The target is a DUF6843 domain-containing protein from Paenibacillaceae.

Target sequence: MKQMLLAILCLALTVGCASPYQRGTYDLYLIPQGYEGIIRVIYNVKGAPLLEREGKYDVIPVDSNGKYETSNPMYDYGEVIDQYFYVDEKGNRTAIDPTCVNIRGTGGTSVGGVETHHTEIEVTNSLCGEDFMLHGSNRS

Starting minibinder: MSKEEKFVLLKLLNFYKKMKKEAEKLGYLKVEYKDGMVFFLVINENGNVVMYTFFRPIKKQFKYVKKAYKRLIKIINQ

Predicted complex (target, then binder):
């Protein structure tokens, strides 16, 4: 049986569901100063903290390994309205230029009735530009 | 084709390439457009979706997604 992926597809494909696209994603990424690489947010993790909010934004305090786990269900579909900041040791936030962010996508897997959902981005401070926005740091 | 439409198409091609590799291991790939998004679904032999990803536009890209999707479909079906 198609479990959570069907539920997501039902919201996108079937009668009466509110379109998730209309909400957009409002994620505020707080990224450790100097971090470069993949950032993966893993949703629906039992026992993990809920995301704090600042206004409309879910605040994602990315750890030093580029990861964060939350018990929040995944709502990250629709238009990307996210914000990205580096945060130093004193808590000062510096906005990250969008050309330094590769939006890798939102996805998930379903294995044995256990569903995982994730959103991935890549961030750089050395490769910013259209090529990075398209391909990230890989050789392609 | 506009610069923004080309960017969206190239992003979709990147997603397609990645998900095609996964589908070759796990089943087959279905690509569909819905509500401003392009879904890449890996479906196993039992008809279950076991992996997915989807492209999400930023505001300036939204009006180009459907056109880029149609071009993607034309490319992958030739």
């Amino acid at each position: 049986m198609k479990q959570m992926l069907l539920a997501i597809l039902c919201l996108a494909l079937t009668v009466g569901c509110a379109s998730p696209y209309q909400r957009g994603t409002y994620d505020l990424y707080l990224i450790p100063q100097g971090y470069e690489g993949i950032i993966r947010v893993i949703y629906n993790v039992k026992g993990a903290p809920l995301l704090e909010r600042e206004g409309k934004y879910d605040v994602i305090p990315v750890d030093s390994n580029g990861k964060y786990e939350t018990s929040n269900p995944m709502y990250d579909y629709g238009e990307v309205i996210d914000q990205y900041f580096y945060v130093d040791e004193k808590g000062n936030r510096t906005a990250i230029d969008p050309t330094c962010v590769n939006i890798r996508g939102t996805g998930g897997t379903s294995v044995g009735g256990v569903e995982t959902h994730h959103t991935e981005i890549e961030v750089t401070n050395s490769l910013c530009g259209e090529d990075f926005m398209l391909h990230g740091s890989n050789r392609s | 084709m506009s610069k923004e439409e080309k960017f969206v198409l190239l992003k979709l091609l990147n997603f397609y390439k990645k998900m095609k590799k996964e589908a070759e291991k796990l089943g087959y790939l279905k690509v569909e457009y819905k509500d401003g998004m392009v879904f890449f679904l890996v479906i196993n032999e039992n008809g279950n979706v076991v992996m997915y990803t989807f492209f999400r536009p930023i505001k300036k890209q939204f009006k180009y997604v459907k056109k880029a999707y149609k071009r993607l479909i034309k490319i992958i079906n030739q």

All structures and outcomes here come from computation, and none from measurement.

What happens when K34L+V49W alters the binder's first strand and the loop before its third? Predicted affinity decreases sharply. In the starting design, which is the incumbent, binder K34 rests against target L13 and binder V49 against target L5. The variant cannot be placed reliably on the target, so its contacts are unknown, and this trial cannot separate the two substitutions.

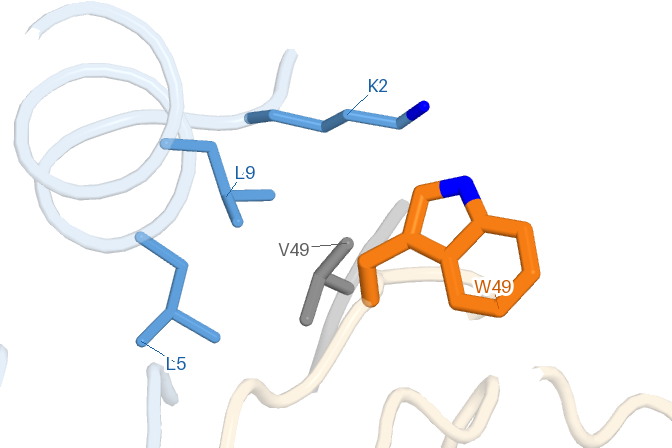
V49W is laid onto the incumbent's pose near target K2, L5 and L9, with the old side chain gray, the new one orange and target residues blue. These views use one predicted model apiece and draw its polar contacts as dashes; the description keeps to bonds found in a majority of the models.

How does the binder fare with F54L+R56A, in its third strand and the following loop? Computed binding goes far down. Binder F54 lies against target D76, Y77 and T106, while binder R56 hydrogen-bonds to target T25, T106 and the backbone of D76. Alanine's side chain cannot make such bonds, and leucine offers less surface than phenylalanine. Either change could matter, but no dependable pose emerges to decide between them.

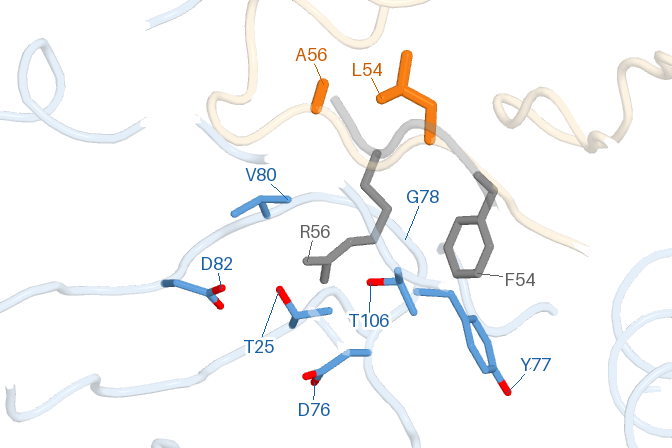
F54L+R56A is overlaid on the incumbent's pose beside target T25, D76, Y77, V80 and T106.

What does F54V do by itself? The design is much less likely to bind, by the model, and its placement is uncertain. Binder F54 pairs its backbone with that of target T106, which valine could also do in principle. The likelier problem is that valine is too short to replace the ring's packing against target D76 and Y77.

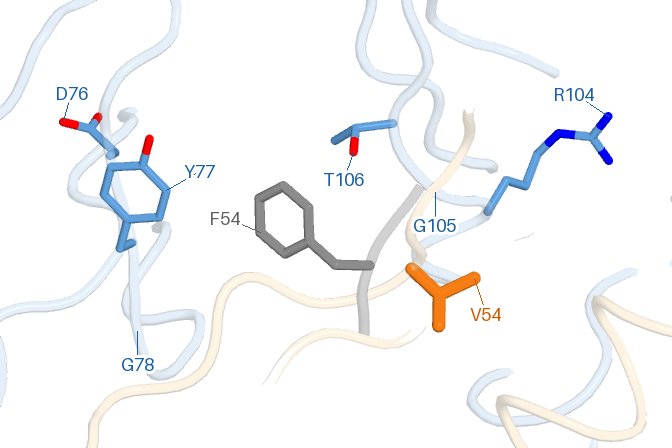
F54V is shown with target D76, Y77 and T106.

What comes of F15L+K34R, in the binder's first helix and first strand? Predicted affinity decreases greatly. The ring of binder F15 covers target R104 and G105, where glycine's lack of a side chain may suit a flat partner. K34R keeps the positive charge beside target L13 but enlarges the group carrying it. Without a trustworthy pose, neither substitution can be singled out.

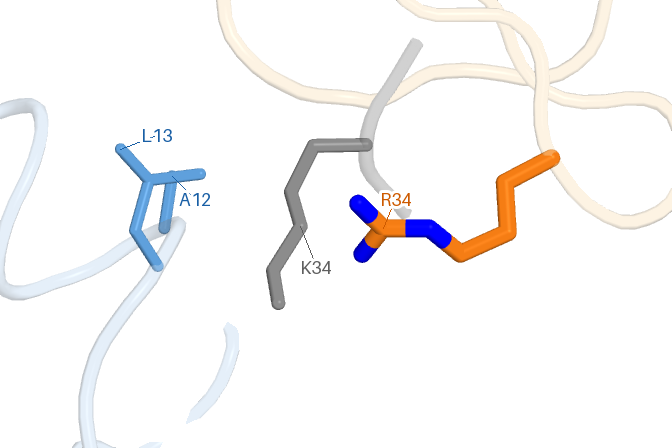
K34R is superimposed on the incumbent's pose next to target A12 and L13.

How does V49W behave without K34L? Computed binding again goes down steeply, so this substitution is enough to cause a large loss. Binder V49 makes a compact hydrophobic contact with L5 in a target helix. Tryptophan is also hydrophobic but may be too bulky here, although the model offers no settled complex in which to check.

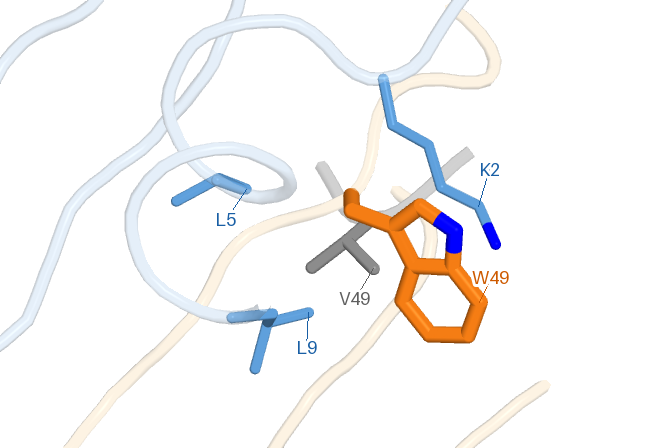
V49W is laid onto the incumbent's pose beside target K2, L5 and L9.

What is the effect of F54A in the binder's third strand? There is a large decrease in predicted affinity, with no reliable pose. Alanine leaves only a methyl group where the ring meets target D76, Y77 and T106. Together with F54V, this suggests that backbone pairing needs the support of a sizeable side chain.

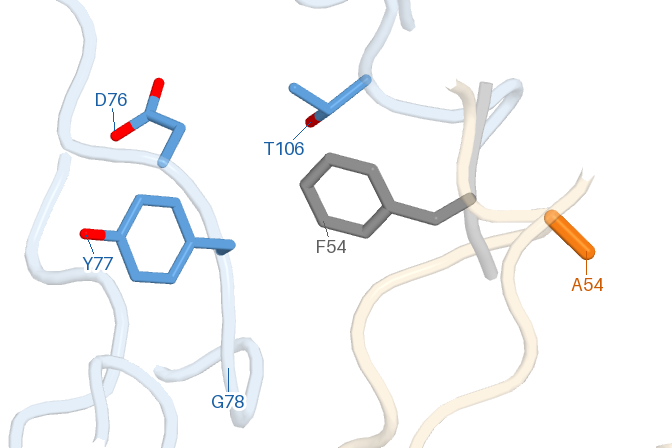
F54A is overlaid on the incumbent's pose with target D76, Y77, G78 and T106.

Where does F7N+T53L, in the first helix and third strand, leave the binder? Computed binding stays about level, and the incumbent is kept. Binder F7 packs against E130, M133 and L134 of a target helix; asparagine still touches L134 and hydrogen-bonds to E130. At binder position 53, a hydrogen bond to the target T106 backbone gives way to packing against target G105. Elsewhere, binder R56 gains a salt bridge with target D76, while binder K11 loses its bonds to target N102 and M133. The gains and losses may roughly cancel.

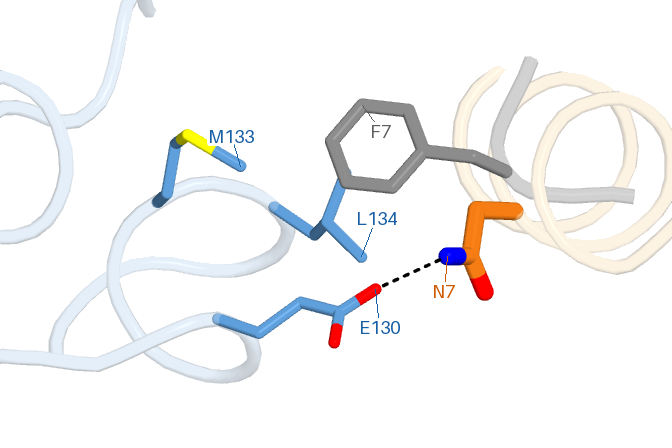
F7N is shown with target E130, M133 and L134.

What follows from D35N+N48Q, both in binder loops? By the model, the design becomes far less likely to bind. Binder D35 has no steady contact with the target, and binder N48 touches target M1 and K2. One substitution removes a charge and the other lengthens an amide side chain. The variant has no dependable pose, and these contacts do not explain so large a loss.

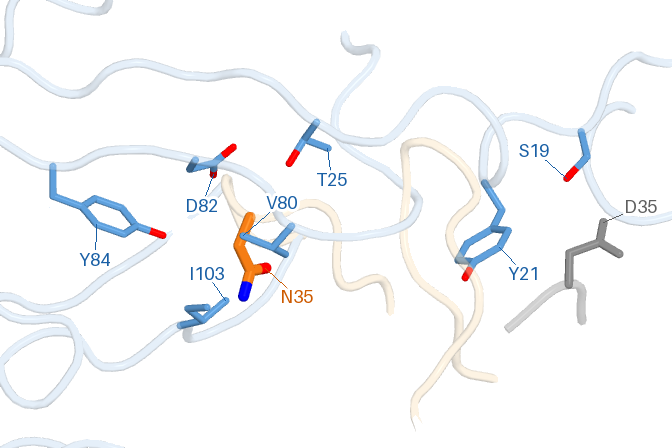
D35N is placed on the incumbent's pose, with target residues including Y21, T25, V80 and D82.

What about F39I, in the binder's second strand? Predicted affinity decreases by a wide margin. Binder F39 leans on the small side chain of target A12. Isoleucine is hydrophobic and suits strands, but it may lack the ring's reach or shape. The variant's placement is too uncertain to confirm this.

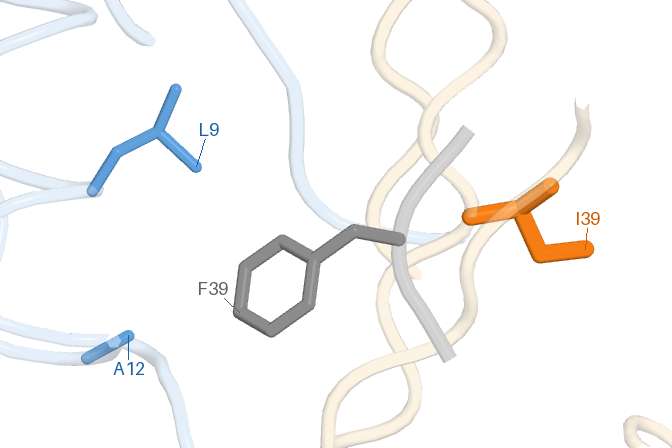
F39I is superimposed on the incumbent's pose near target L9 and A12.

How does the model respond to F7V+R56M? Computed binding goes far down, and no convincing pose remains. Valine offers less surface than binder F7 to target E130, M133 and L134. Methionine keeps much of the length of binder R56 but lacks the charged, hydrogen-bonding tip suited to target T25 and D76. Either loss could be responsible.

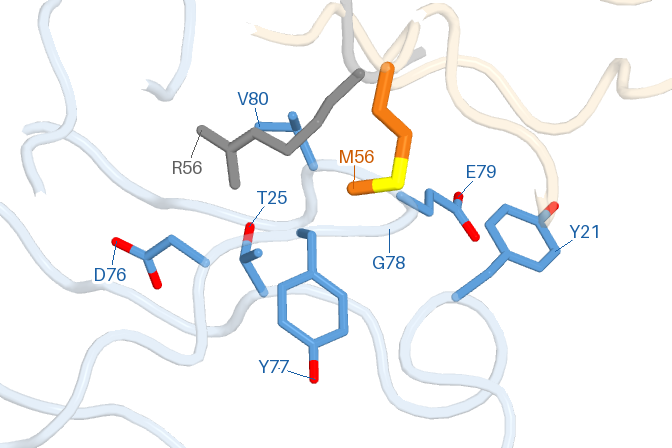
R56M is laid onto the incumbent's pose among target T25, D76, Y77 and V80.

What does K18R, in the binder's first helix, bring? Predicted affinity increases greatly, and this variant becomes the incumbent. Binder K18 sits near target R104, one positive charge beside another. Arginine remains near that charge but also hydrogen-bonds to the R104 backbone, plausibly thanks to its longer reach. The pose shifts as well: binder R56 gains a bond to the target G78 backbone, while binder T53 loses its bond to target T106. The benefit may therefore extend beyond the substituted site.

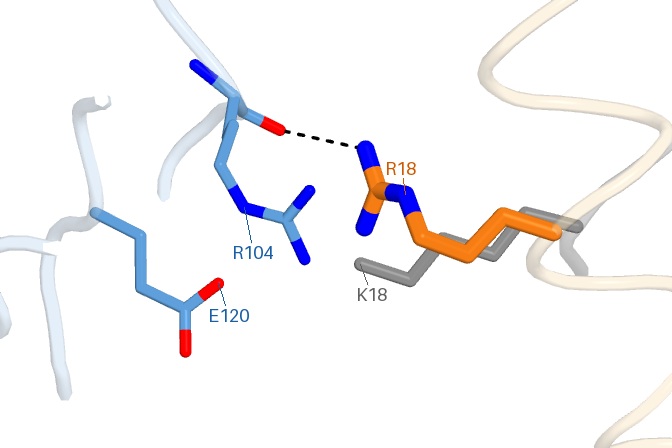
K18R is shown with target R104 and E120.

With R18 carried forward, what does F15Y+E32V do? The design is much less likely to bind, by the model. Tyrosine adds a hydroxyl to the ring lying on target R104 and G105, where it might lack room or a partner. Binder E32, in the first strand, has no steady target contact, though replacing it could affect the fold. No reliable pose distinguishes these possibilities.

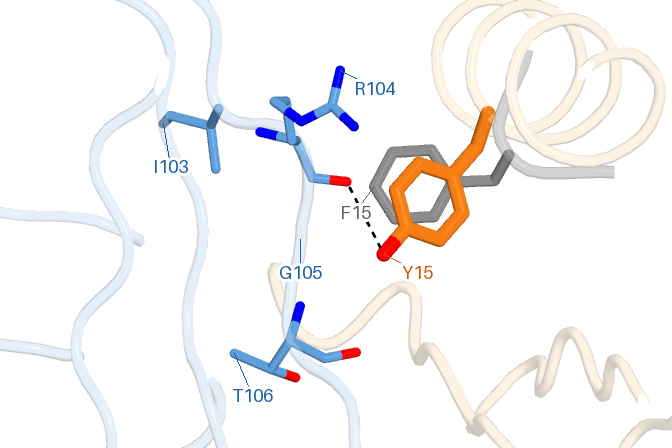
F15Y is shown beside target I103, R104, G105 and T106.

How does F7N fare without T53L? Computed binding goes down sharply. Binder N7 touches target L134 and H135 but gives up the ring's contacts with target E130 and M133. Its neighbors loosen too: binder L10 leaves target L134, and binder K11 and N14 lose bonds to target N102 and the L134 backbone, respectively. The ring probably helps seat the whole helix. The earlier, neutral trial had T53L and lacked K18R, so either difference might account for the contrast.

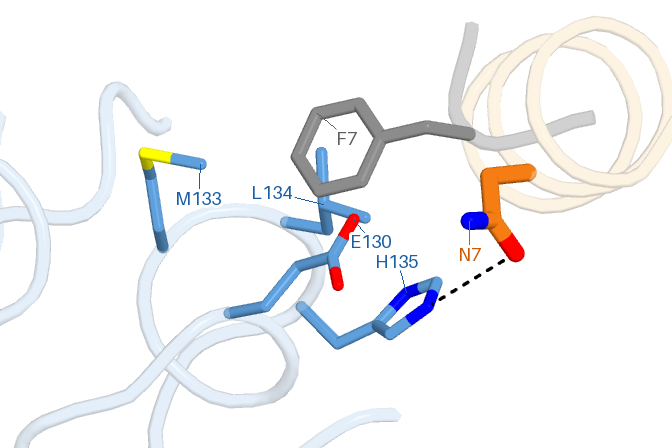
F7N is shown with target E130, M133, L134 and H135.

What results from R56Y, in the loop after the binder's third strand? Predicted affinity decreases steeply. In the incumbent, binder R56 lies along target T25, D76, Y77, G78 and V80, hydrogen-bonding to T25 and the backbones of D76 and G78. Tyrosine keeps only a contact with G78, and binder M37 also loses touch with target Y77. A rigid ring seems a poor replacement for a flexible side chain that can donate hydrogen bonds in several directions.

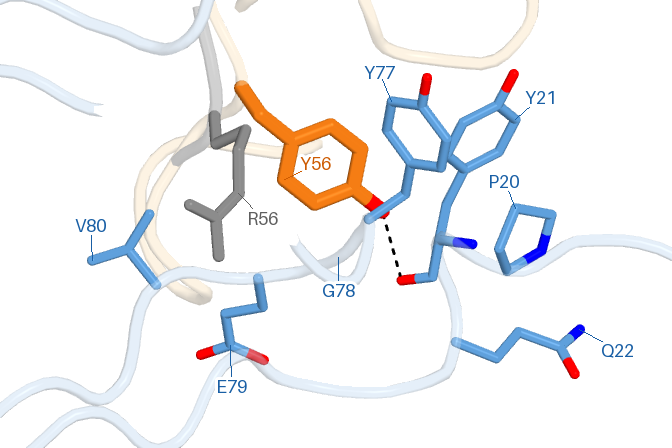
R56Y is shown near target Y77, G78, E79 and V80.

What changes with F62R, in the binder's second helix? Computed binding goes up, and R62 joins R18 in the incumbent. Binder F62 rests against target Y21 and E79. Arginine gives up Y21 but stays against E79 and forms a salt bridge with it. Pairing with this acidic side chain appears to be worth more than the aromatic contact.

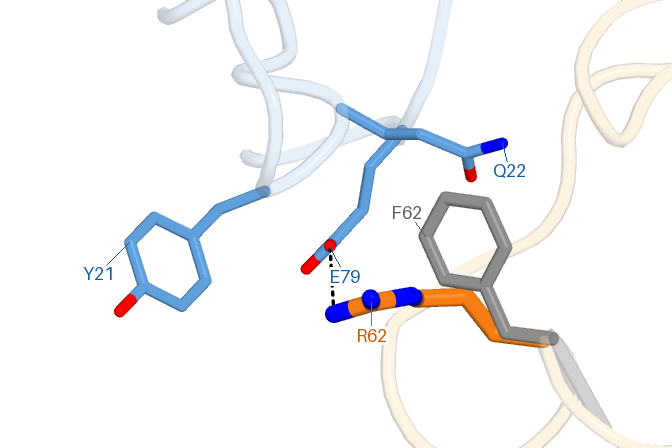
F62R is shown with target Y21, Q22 and E79.

How does the binder take to F7G+Y52P, in its first helix and third strand? It is far less likely to bind, by the model, and has no settled pose. Binder Y52 touches target M4, I8, G107 and G108, hydrogen-bonds to target H117, and pairs backbones with G108. Proline lacks both the aromatic ring and the backbone NH used in strand pairing. Glycine removes the packing of binder F7 and tends to destabilize helices, so both substitutions are plausible causes.

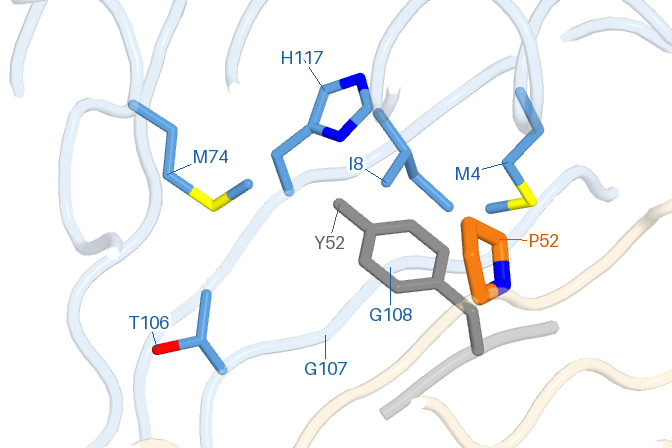
Y52P is overlaid on the incumbent's pose near target M4, I8, G107, G108 and H117.

What happens with F15E+F54L? Predicted affinity decreases, and the incumbent stays. Binder E15 makes no steady contact, despite the opposite charge on target R104, and binder R18 loses its bond to the R104 backbone. Binder L54 keeps the packing against target Y77 and T106, along with the backbone pairing. This points toward F15E as the costlier substitution, though the trial does not isolate it.

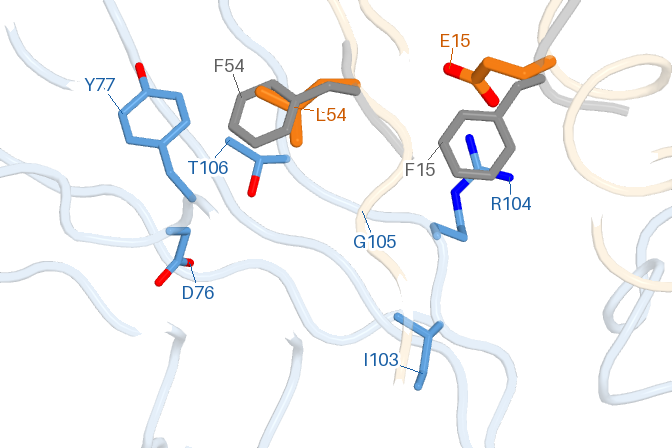
F15E+F54L is shown with target Y77, R104, G105 and T106.

What does F54I+K59A do, in the binder's third strand and second helix? Computed binding goes up, and both substitutions are kept. Binder I54 no longer packs against target T106 but retains the backbone bond to it and the contact with target Y77. At binder position 59, packing against target E79 gives way to a hydrogen bond from the binder's backbone. Binder R56 gains a bond to target T106 and loses its packing against target D76. Isoleucine may supply reach that valine and alanine lack, but the credit cannot be assigned to either substitution alone.

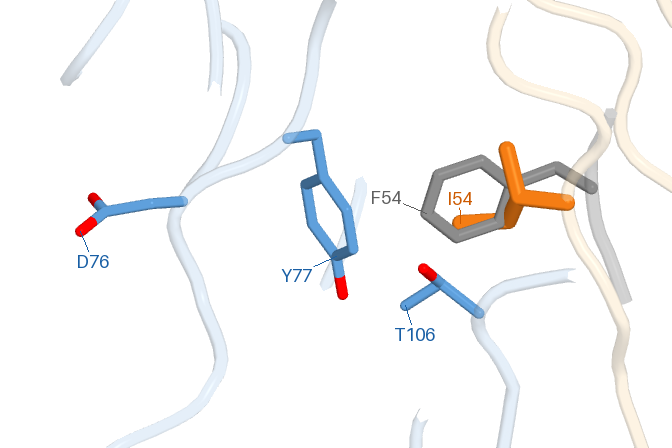
F54I is shown with target D76, Y77 and T106.

The best design overall carries K18R+F54I+K59A+F62R, and its predicted affinity is far above that of the start.

Final minibinder: MSKEEKFVLLKLLNFYKRMKKEAEKLGYLKVEYKDGMVFFLVINENGNVVMYTIFRPIAKQRKYVKKAYKRLIKIINQ

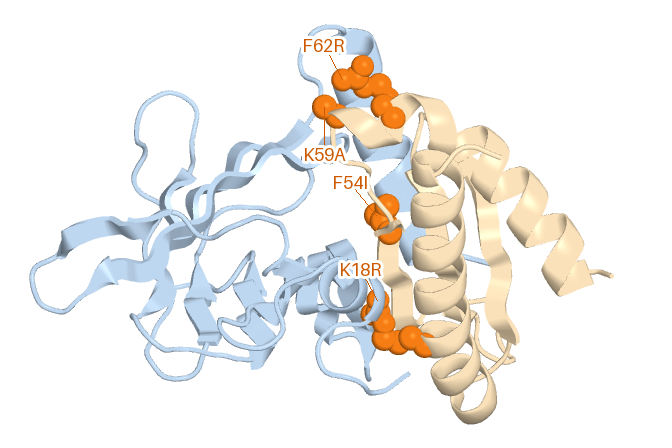
The final complex has the target in pale blue, the binder in pale orange, and side chains that differ from the start as orange spheres.

For this target, the predictions favor a binder strand whose positions 50, 52 and 54 pair backbones with target S110, G108 and T106. Binder Y52 also reaches target H117, and position 54 appears to need a substantial hydrophobic side chain, such as phenylalanine or isoleucine, against target Y77. On the binder's first helix, they favor phenylalanine at 7 and 15, hydrogen bonds from K11 and N14, and arginine at 18 to reach the target R104 backbone. They also favor arginine at binder 56, bonding to target T25 and the backbone around G78, and at binder 62, pairing with target E79.

The predictions argue against small side chains at binder 54, tyrosine at 56, tryptophan at 49, isoleucine at 39 and asparagine alone at 7. Proline in the pairing strand and replacements for binder F15 also look unfavorable, although that evidence comes only from combined substitutions.